Scientist: This site on a Sphingomonadaceae cellulose synthase mixes greasy side chains with acidic loops and exposed backbone. How does a binder cover the nonpolar parts without stranding polar groups away from water? Ours is an 89-residue minibinder.

Target sequence: MFIERIVEGTPTGLRGWPALVGAMVAEVRSGATEDQARGFFNTVGERLARMAPVDDVEDADVLRDRINALWSTIDFGRVAFRFDDQGIDIHHEGLPHVLGTEDDGLWTSVLGQILEGAYGAWFRSLGSGSHLHTRVIGWTDRGVDLRHGL

Starting binder: PESFAESVLRSFRRWKRRRARRIRHGGSGEFTPGDIRFLRFLLMVLKALIVNAEAAGDPEQAARLREEREEVKEYARRNDFPLPPAFEA

Backbone model:
Amino acid sequence: MFIERIVEGTPTGLRGWPALVGAMVAEVRSGATEDQARGFFNTVGERLARMAPVDDVEDADVLRDRINALWSTIDFGRVAFRFDDQGIDIHHEGLPHVLGTEDDGLWTSVLGQILEGAYGAWFRSLGSGSHLHTRVIGWTDRGVDLRHGL
Amino acid sequence: PESFAESVLRSFRRWKRRRARRIRHGGSGEFTPGDIRFLRFLLMVLKALIVNAEAAGDPEQAARLREEREEVKEYARRNDFPLPPAFEA
């Protein structure tokens, strides 16, 4: 990694990042139950949320922009929110591609769990009650849909 | 099934009942940091739901939600909750 970065003359150290993350994900999943792995990746999401605190935000558009500043920084896509009868719809697009693992379903599952943790933590810090939850609703061609609600 | 709007308003009514009970039993009526966050979240959510109802062409729902949001704001004022200017609009 470091040698490749120097030789190529760019910050190519991040070029190998997906493979390293993929190996870490695979190791966690191989050594844990599904519930343990879910808890772990939810907690990863909660850590990401702490990098962009939102407890002082009072407007949904400002919330979106602050969260997207974080996502842009780590190349993790972008989010749009819609508030409706089903709850707070969370439309997250542009997630990183599969990291070359043999199990693409594994990677999409992990990304969903990370995002559940992150958005859950953000809404909790904004004042959402413990009776409301953040869950993946489904995957789309553009990304993943989540909902914060009942 | 209960809508999201109904759920958050039920949470507000339940929260009010708990606070009233606390006061009846000699407790403080002061808002905790958690109370402040909850009321701010409620006001932000109701505003966003009003915008959604207007965009969906449902002025009756928008009017109902505006009335509910005003009730939350009036409760806050009656109980000396410091409403940020962003919520007075």

Colleague: Every structure and binding effect here is computed, not measured. The binder's first helix sets F4 against target D85, G87, I88, L132 and G149. Its second places F41 by target I88 and the L126 to S128 stretch, and lines V45, A48, L49 and N52 along target F83. Binder R40 forms a salt bridge with target E58. Each round makes replacements in the best binder so far, the incumbent, and is judged against it.

Scientist: What is the verdict on F41Y?

Colleague: Detrimental, by prediction. Tyrosine keeps the contacts with target L126, G127 and S128 and adds a hydrogen bond to S128. But it loses target I88, while binder F4 loses target L132. The new bond apparently does not pay for the lost nonpolar packing.

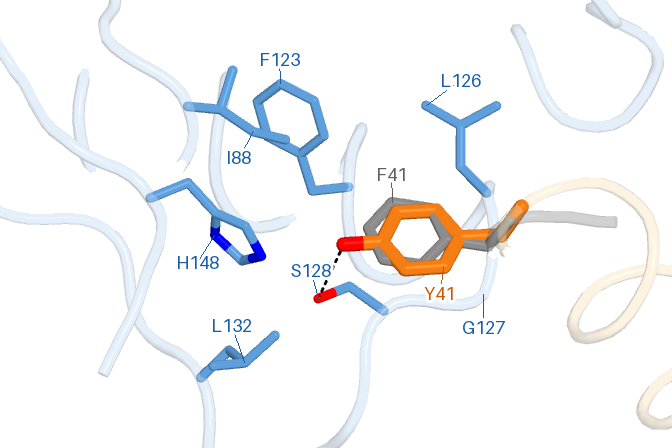
F41Y near target I88, L126 and S128, with the old side chain gray, the new one orange and target residues blue. Dashes in these pictures mark polar contacts in a single prediction; the text goes by what most predictions agree on, which may be fewer bonds.

Scientist: Were the binder to carry E2L, F4H, F41L and A86V, how would it fare?

Colleague: Likely far worse, with no dependable bound arrangement predicted. Binder E2 and A86 only graze the target, whereas both phenylalanines pack extensively. Histidine is more polar and leucine lacks the broad ring, so I suspect those two, though the blame cannot be separated.

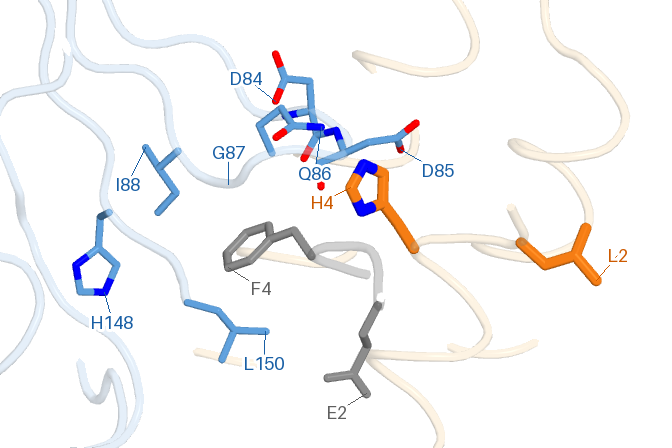
F4H and E2L near target D85, I88 and L150, with the variant laid onto the earlier pose.

Scientist: True or false: F41R, L49I, N52S and P84I together boost affinity.

Colleague: False; predicted affinity falls, and the binder shifts. Its R41 lies against target D55 and L126 and hydrogen bonds to the S125 backbone, giving up I88. Binder I49 adds target D85, S52 bonds to the target's F83 backbone, and I84 only brushes target E58. The binder's first two residues gain contacts, but F4 loses its packing on target D85, and S7 loses target L150. The new contacts seem a poor trade.

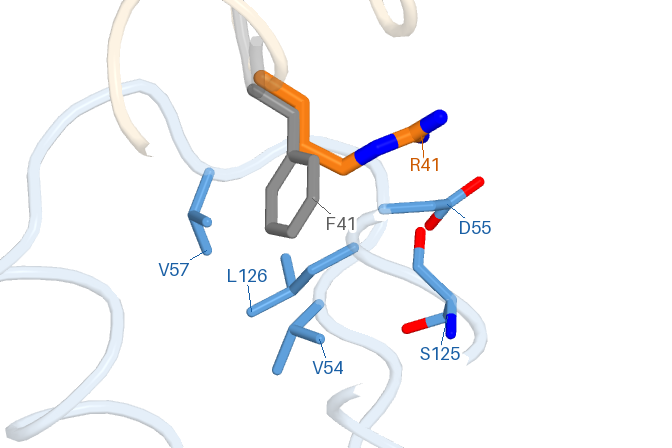
F41R near target D55, S125 and L126, with the old binder laid onto the new pose.

Scientist: Is a variant with R37Y, F41V, A48F and P84H worth synthesizing for tighter binding?

Colleague: No, it probably binds much worse, and the prediction finds no reliable fit. Valine cannot span the surface that binder F41 covers, and a ring at 48 might crowd target F83. Binder R37 skims target S125 to G127, and P84 rests on target E58, so those changes could contribute too.

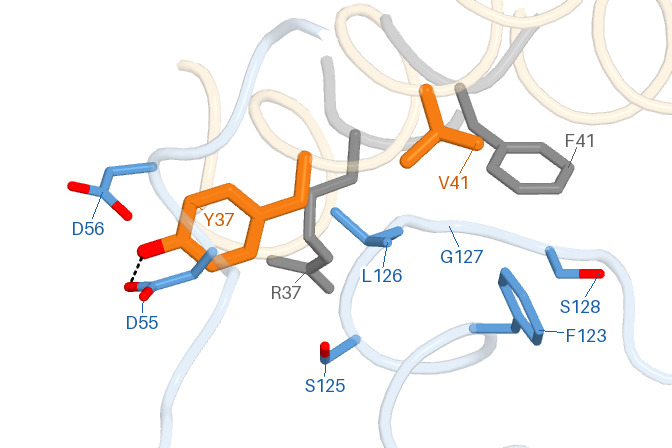
F41V and R37Y near target F123, S125, L126 and G127.

Scientist: I'm considering ordering S7L, F38T, F41I and M44N in one binder. Better or worse?

Colleague: Much worse in the prediction, with no clear placement. Isoleucine is hydrophobic but shaped quite unlike the ring of binder F41, and asparagine shortens the side chain lying along target E58 and D59. Binder S7's contact with target L150 and F38's faint one with target G127 change as well, so no single cause stands out.

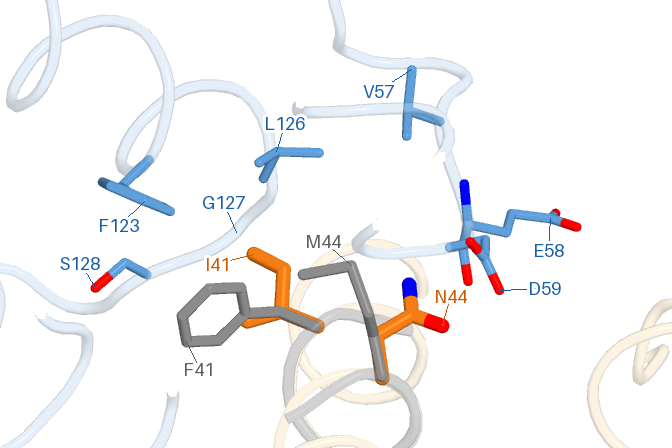
F41I and M44N near target E58, D59 and L126, with the variant laid onto the earlier pose.

Scientist: Is it true that S3A, M44F, N52V and F87R make a poorer binder?

Colleague: Yes, far poorer as modelled, and its position is uncertain. Binder S3 hardly meets the target, but M44 and F87 lie against target E58, and N52 against target F83 and D84. A rigid ring may fit badly where methionine can bend. Arginine near E58 sounds attractive, yet does not rescue this combination.

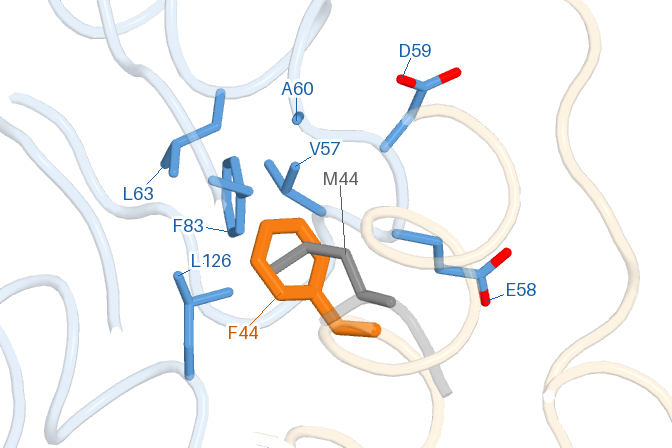
M44F near target E58, D59, A60 and F83.

Scientist: Your verdict on V45N alone?

Colleague: Strongly detrimental, the prediction says, leaving no convincing complex. Binder V45 presses on the ring of target F83. Asparagine is similar in size, but its amide needs hydrogen-bond partners that a phenyl ring supplies poorly. I infer that this spot needs to stay nonpolar.

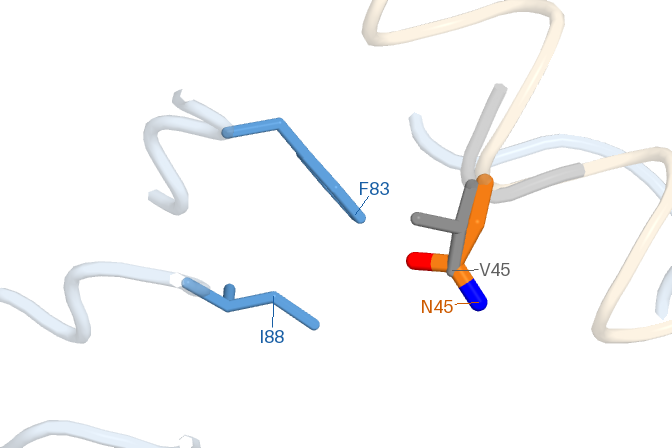
V45N near target F83 and I88.

Scientist: How would a binder with S11G, R37I, F38W and P84Y fare?

Colleague: Likely far below the incumbent, with no settled binding mode. Glycine removes binder S11's hydrogen bond to target H131 and may loosen the first helix. Positions 37 and 38 sit at the rim near target G127, and tyrosine replaces a rigid proline against target E58. Which matters most is unresolved.

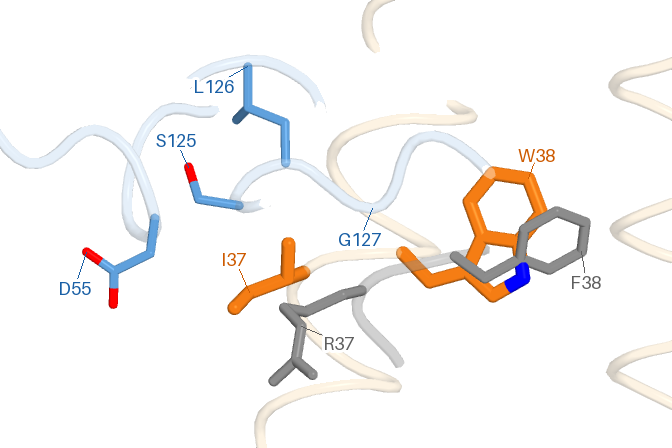
R37I and F38W near target S125, L126 and G127.

Scientist: True or false: S3T, F4W, K47M and A86F raise affinity.

Colleague: False; computed affinity drops sharply, and no trustworthy pose emerges. Binder S3, K47 and A86 make only glancing contacts. F4 is closely surrounded, with its backbone hydrogen bonded to that of target D85, so tryptophan may be too large there. This round does not isolate that.

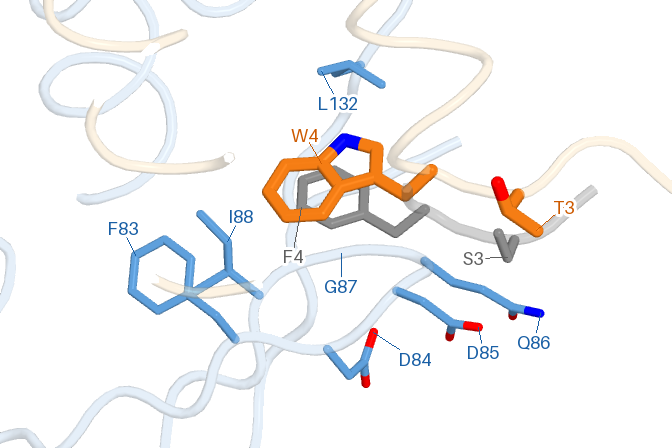
F4W and S3T near target D85, G87, I88 and L132.

Scientist: Is A48Q worth making?

Colleague: Yes, it is predicted to bind better, and it becomes the incumbent. Alanine touches only target F83, while glutamine keeps that contact and reaches target A60. Its methylenes probably fill spare room, with the amide free to stay near water. No new hydrogen bond appears, so packing is the likelier explanation.

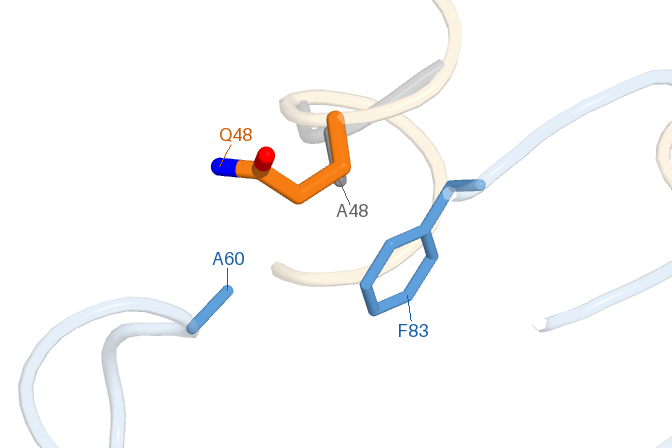
A48Q near target A60 and F83.

Scientist: Suppose I order S3T, S11M, R40K and N52R on top of that. Better or worse?

Colleague: Better; predicted binding improves, and all four carry forward. Binder M11 trades serine's hydrogen bond to target H131 for packing on target L132, which binder F41 now touches too. Binder T3 rests on target D85 as serine does in the preceding design, and K40 keeps the salt bridge to target E58. Binder R52 retains target D84 but loses F83 and approaches the like charge of target R82, while binder M44 loses target E58. A fuller hydrophobic cluster around L132 could explain the gain, but no replacement earns individual credit.

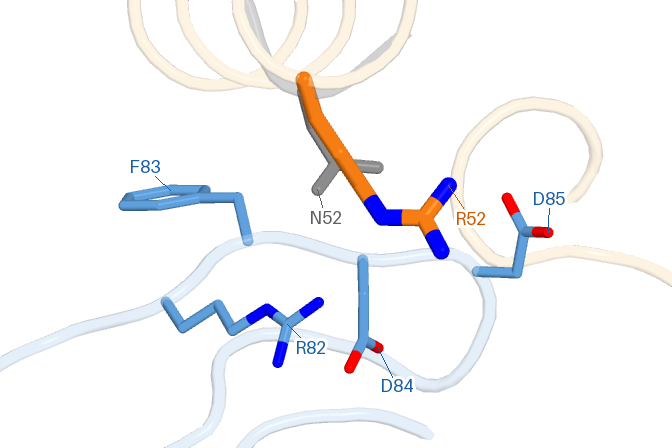
N52R near target R82, F83 and D84.

Scientist: Am I right that F41I, M44K, K47R and F87I weaken binding?

Colleague: Yes, greatly, according to the prediction, which cannot place the binder reliably. Positive charges at 44 and 47 might seem suited to nearby target D59. But the binder also loses the F41 ring, now reaching target L132, and the F87 ring on target E58. Any attraction appears insufficient.

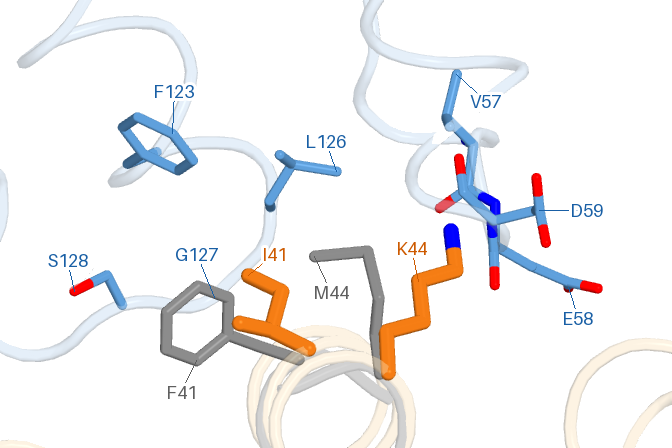
F41I and M44K near target E58, D59 and L126, with the variant laid onto the earlier pose.

Scientist: And the verdict on F4Q, F38S, M44H and F87R?

Colleague: Heavily detrimental in the model, with no well-defined complex. Four hydrophobic binder residues turn polar. F4 has the most packing to lose, from target D85 through I88 plus L132, though the changes beside target G127, D59 and E58 may share the responsibility.

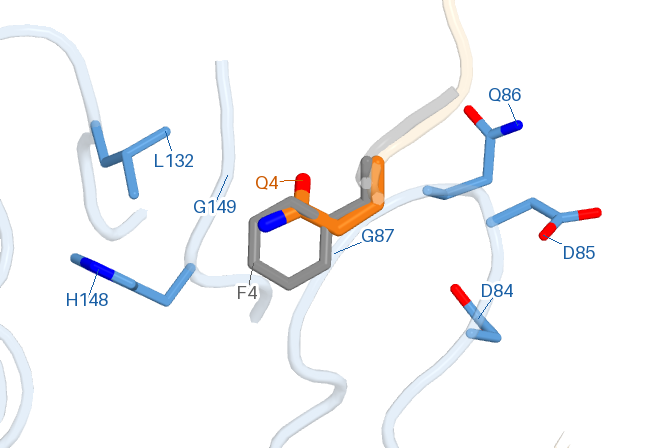
F4Q near target D85, G87 and L132, with the variant laid onto the earlier pose.

Scientist: Were the binder to carry F4Y, V45N, A56Q and N79H, how would it compare?

Colleague: Likely far worse. Binder Y4 keeps the backbone bond to target D85 and most of its neighbours, apart from Q86, and N45 still meets target F83. Binder positions 56 and 79 have no lasting target contact before or after. However, binder F41 loses target I88 and L132. Added polarity at 4 and 45 may disturb the hydrophobic centre even while those residues stay in contact.

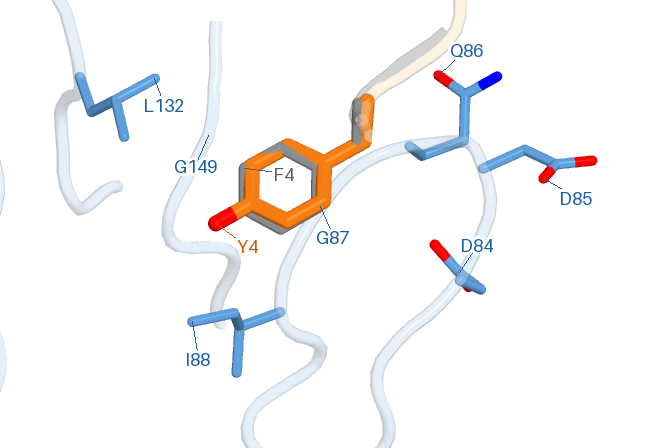
F4Y near target D85, G87, I88 and L132.

Scientist: True or false: D35E boosts affinity.

Colleague: False; predicted affinity stays about level, and D35 remains. Neither acid at this second-helix position holds a contact with the target, so an extra methylene with the same charge presumably changes little.

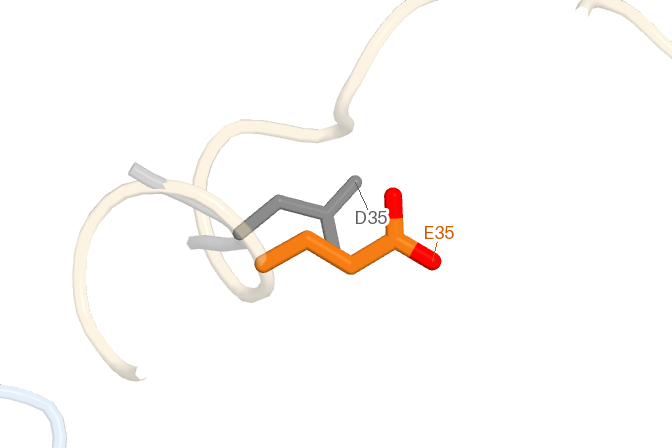
D35E, with no target residue close enough to be drawn.

Scientist: Is a binder with F4N, S7M, R37W and F41L worth synthesizing?

Colleague: No, it is expected to bind far worse and finds no secure position. Both binder rings that meet target I88 and L132 disappear. Methionine beside target L150 and tryptophan near target L126 offer nonpolar surface at the edges, but that seems no substitute.

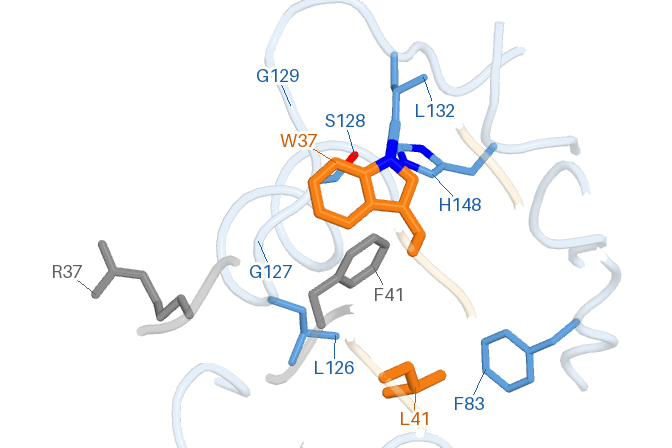
F41L and R37W near target L126, G127, S128 and L132.

Scientist: If I order V45N alone in the present incumbent, is it better or worse?

Colleague: Far worse by prediction, again without a credible docked structure. The replacements adopted since its first test do not cushion it, which supports the idea that target F83 needs a nonpolar partner here.

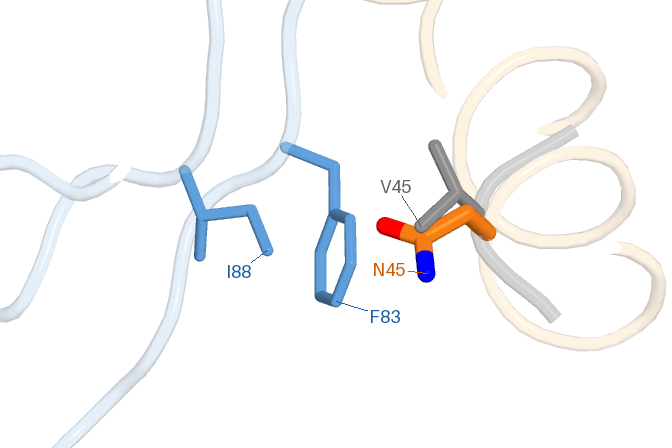
V45N beside target F83 and I88.

Scientist: Is it true that R52K binds more poorly?

Colleague: No, computed binding is comparable, and R52 stays. Lysine no longer sits close to target R82, but it also gives up the packing on target D84 and merely grazes F83. Those effects may cancel, or both may be small.

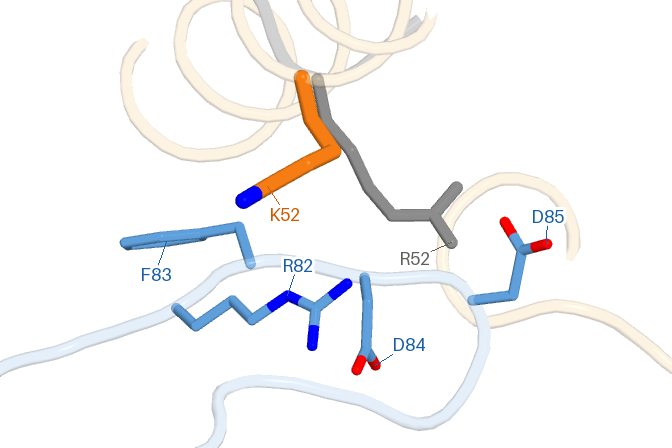
R52K near target R82, F83 and D84.

Scientist: What is the verdict on F4Y by itself?

Colleague: Strongly detrimental, as predicted. Tyrosine keeps the backbone bond to target D85 but loses target Q86 and L132. Binder F41 gains target F123 while losing I88 and L132, the same losses as in the earlier combination containing F4Y. One hydroxyl thus appears to unsettle the packing of both rings.

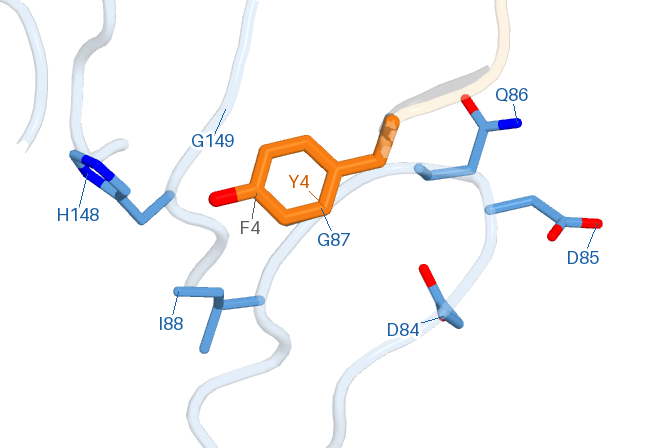
F4Y near target D85, Q86, G87 and I88.

Scientist: Which design comes out best overall?

Colleague: The one with S3T, S11M, R40K, A48Q and N52R. It is predicted to bind far better than the start, with a confidently modelled interface.

Final binder: PETFAESVLRMFRRWKRRRARRIRHGGSGEFTPGDIRFLKFLLMVLKQLIVRAEAAGDPEQAARLREEREEVKEYARRNDFPLPPAFEA

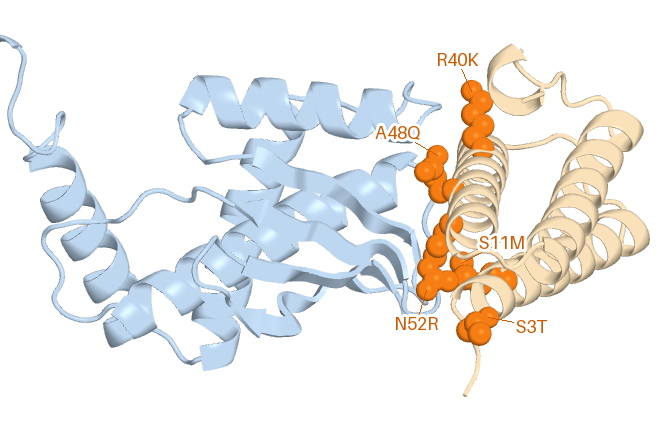
The whole final complex, with the target pale blue, the binder pale orange and side chains that differ from the start as orange spheres.

Scientist: So what does this target want from a binder?

Colleague: The predictions favor phenylalanines at binder positions 4 and 41, sharing target I88 and L132, with the backbone at 4 bonded to target D85. They favor nonpolar valine at 45 against target F83, and glutamine at 48 reaching target A60. The best model also has M11 on target L132, L49 on target F83 and D84, a positive charge at 40 paired with target E58, and M44, P84 and F87 along that acidic loop, though none of these is tested alone. Binder positions 35 and 52 appear to tolerate conservative swaps.

The predictions argue against a hydroxyl on either central ring and against asparagine at 45. Every other replacement at 4 or 41 also scores worse, though always in company. They favor preserving the hydrophobic centre and extending the packing around it, without trading it away for hydrogen bonds or charges.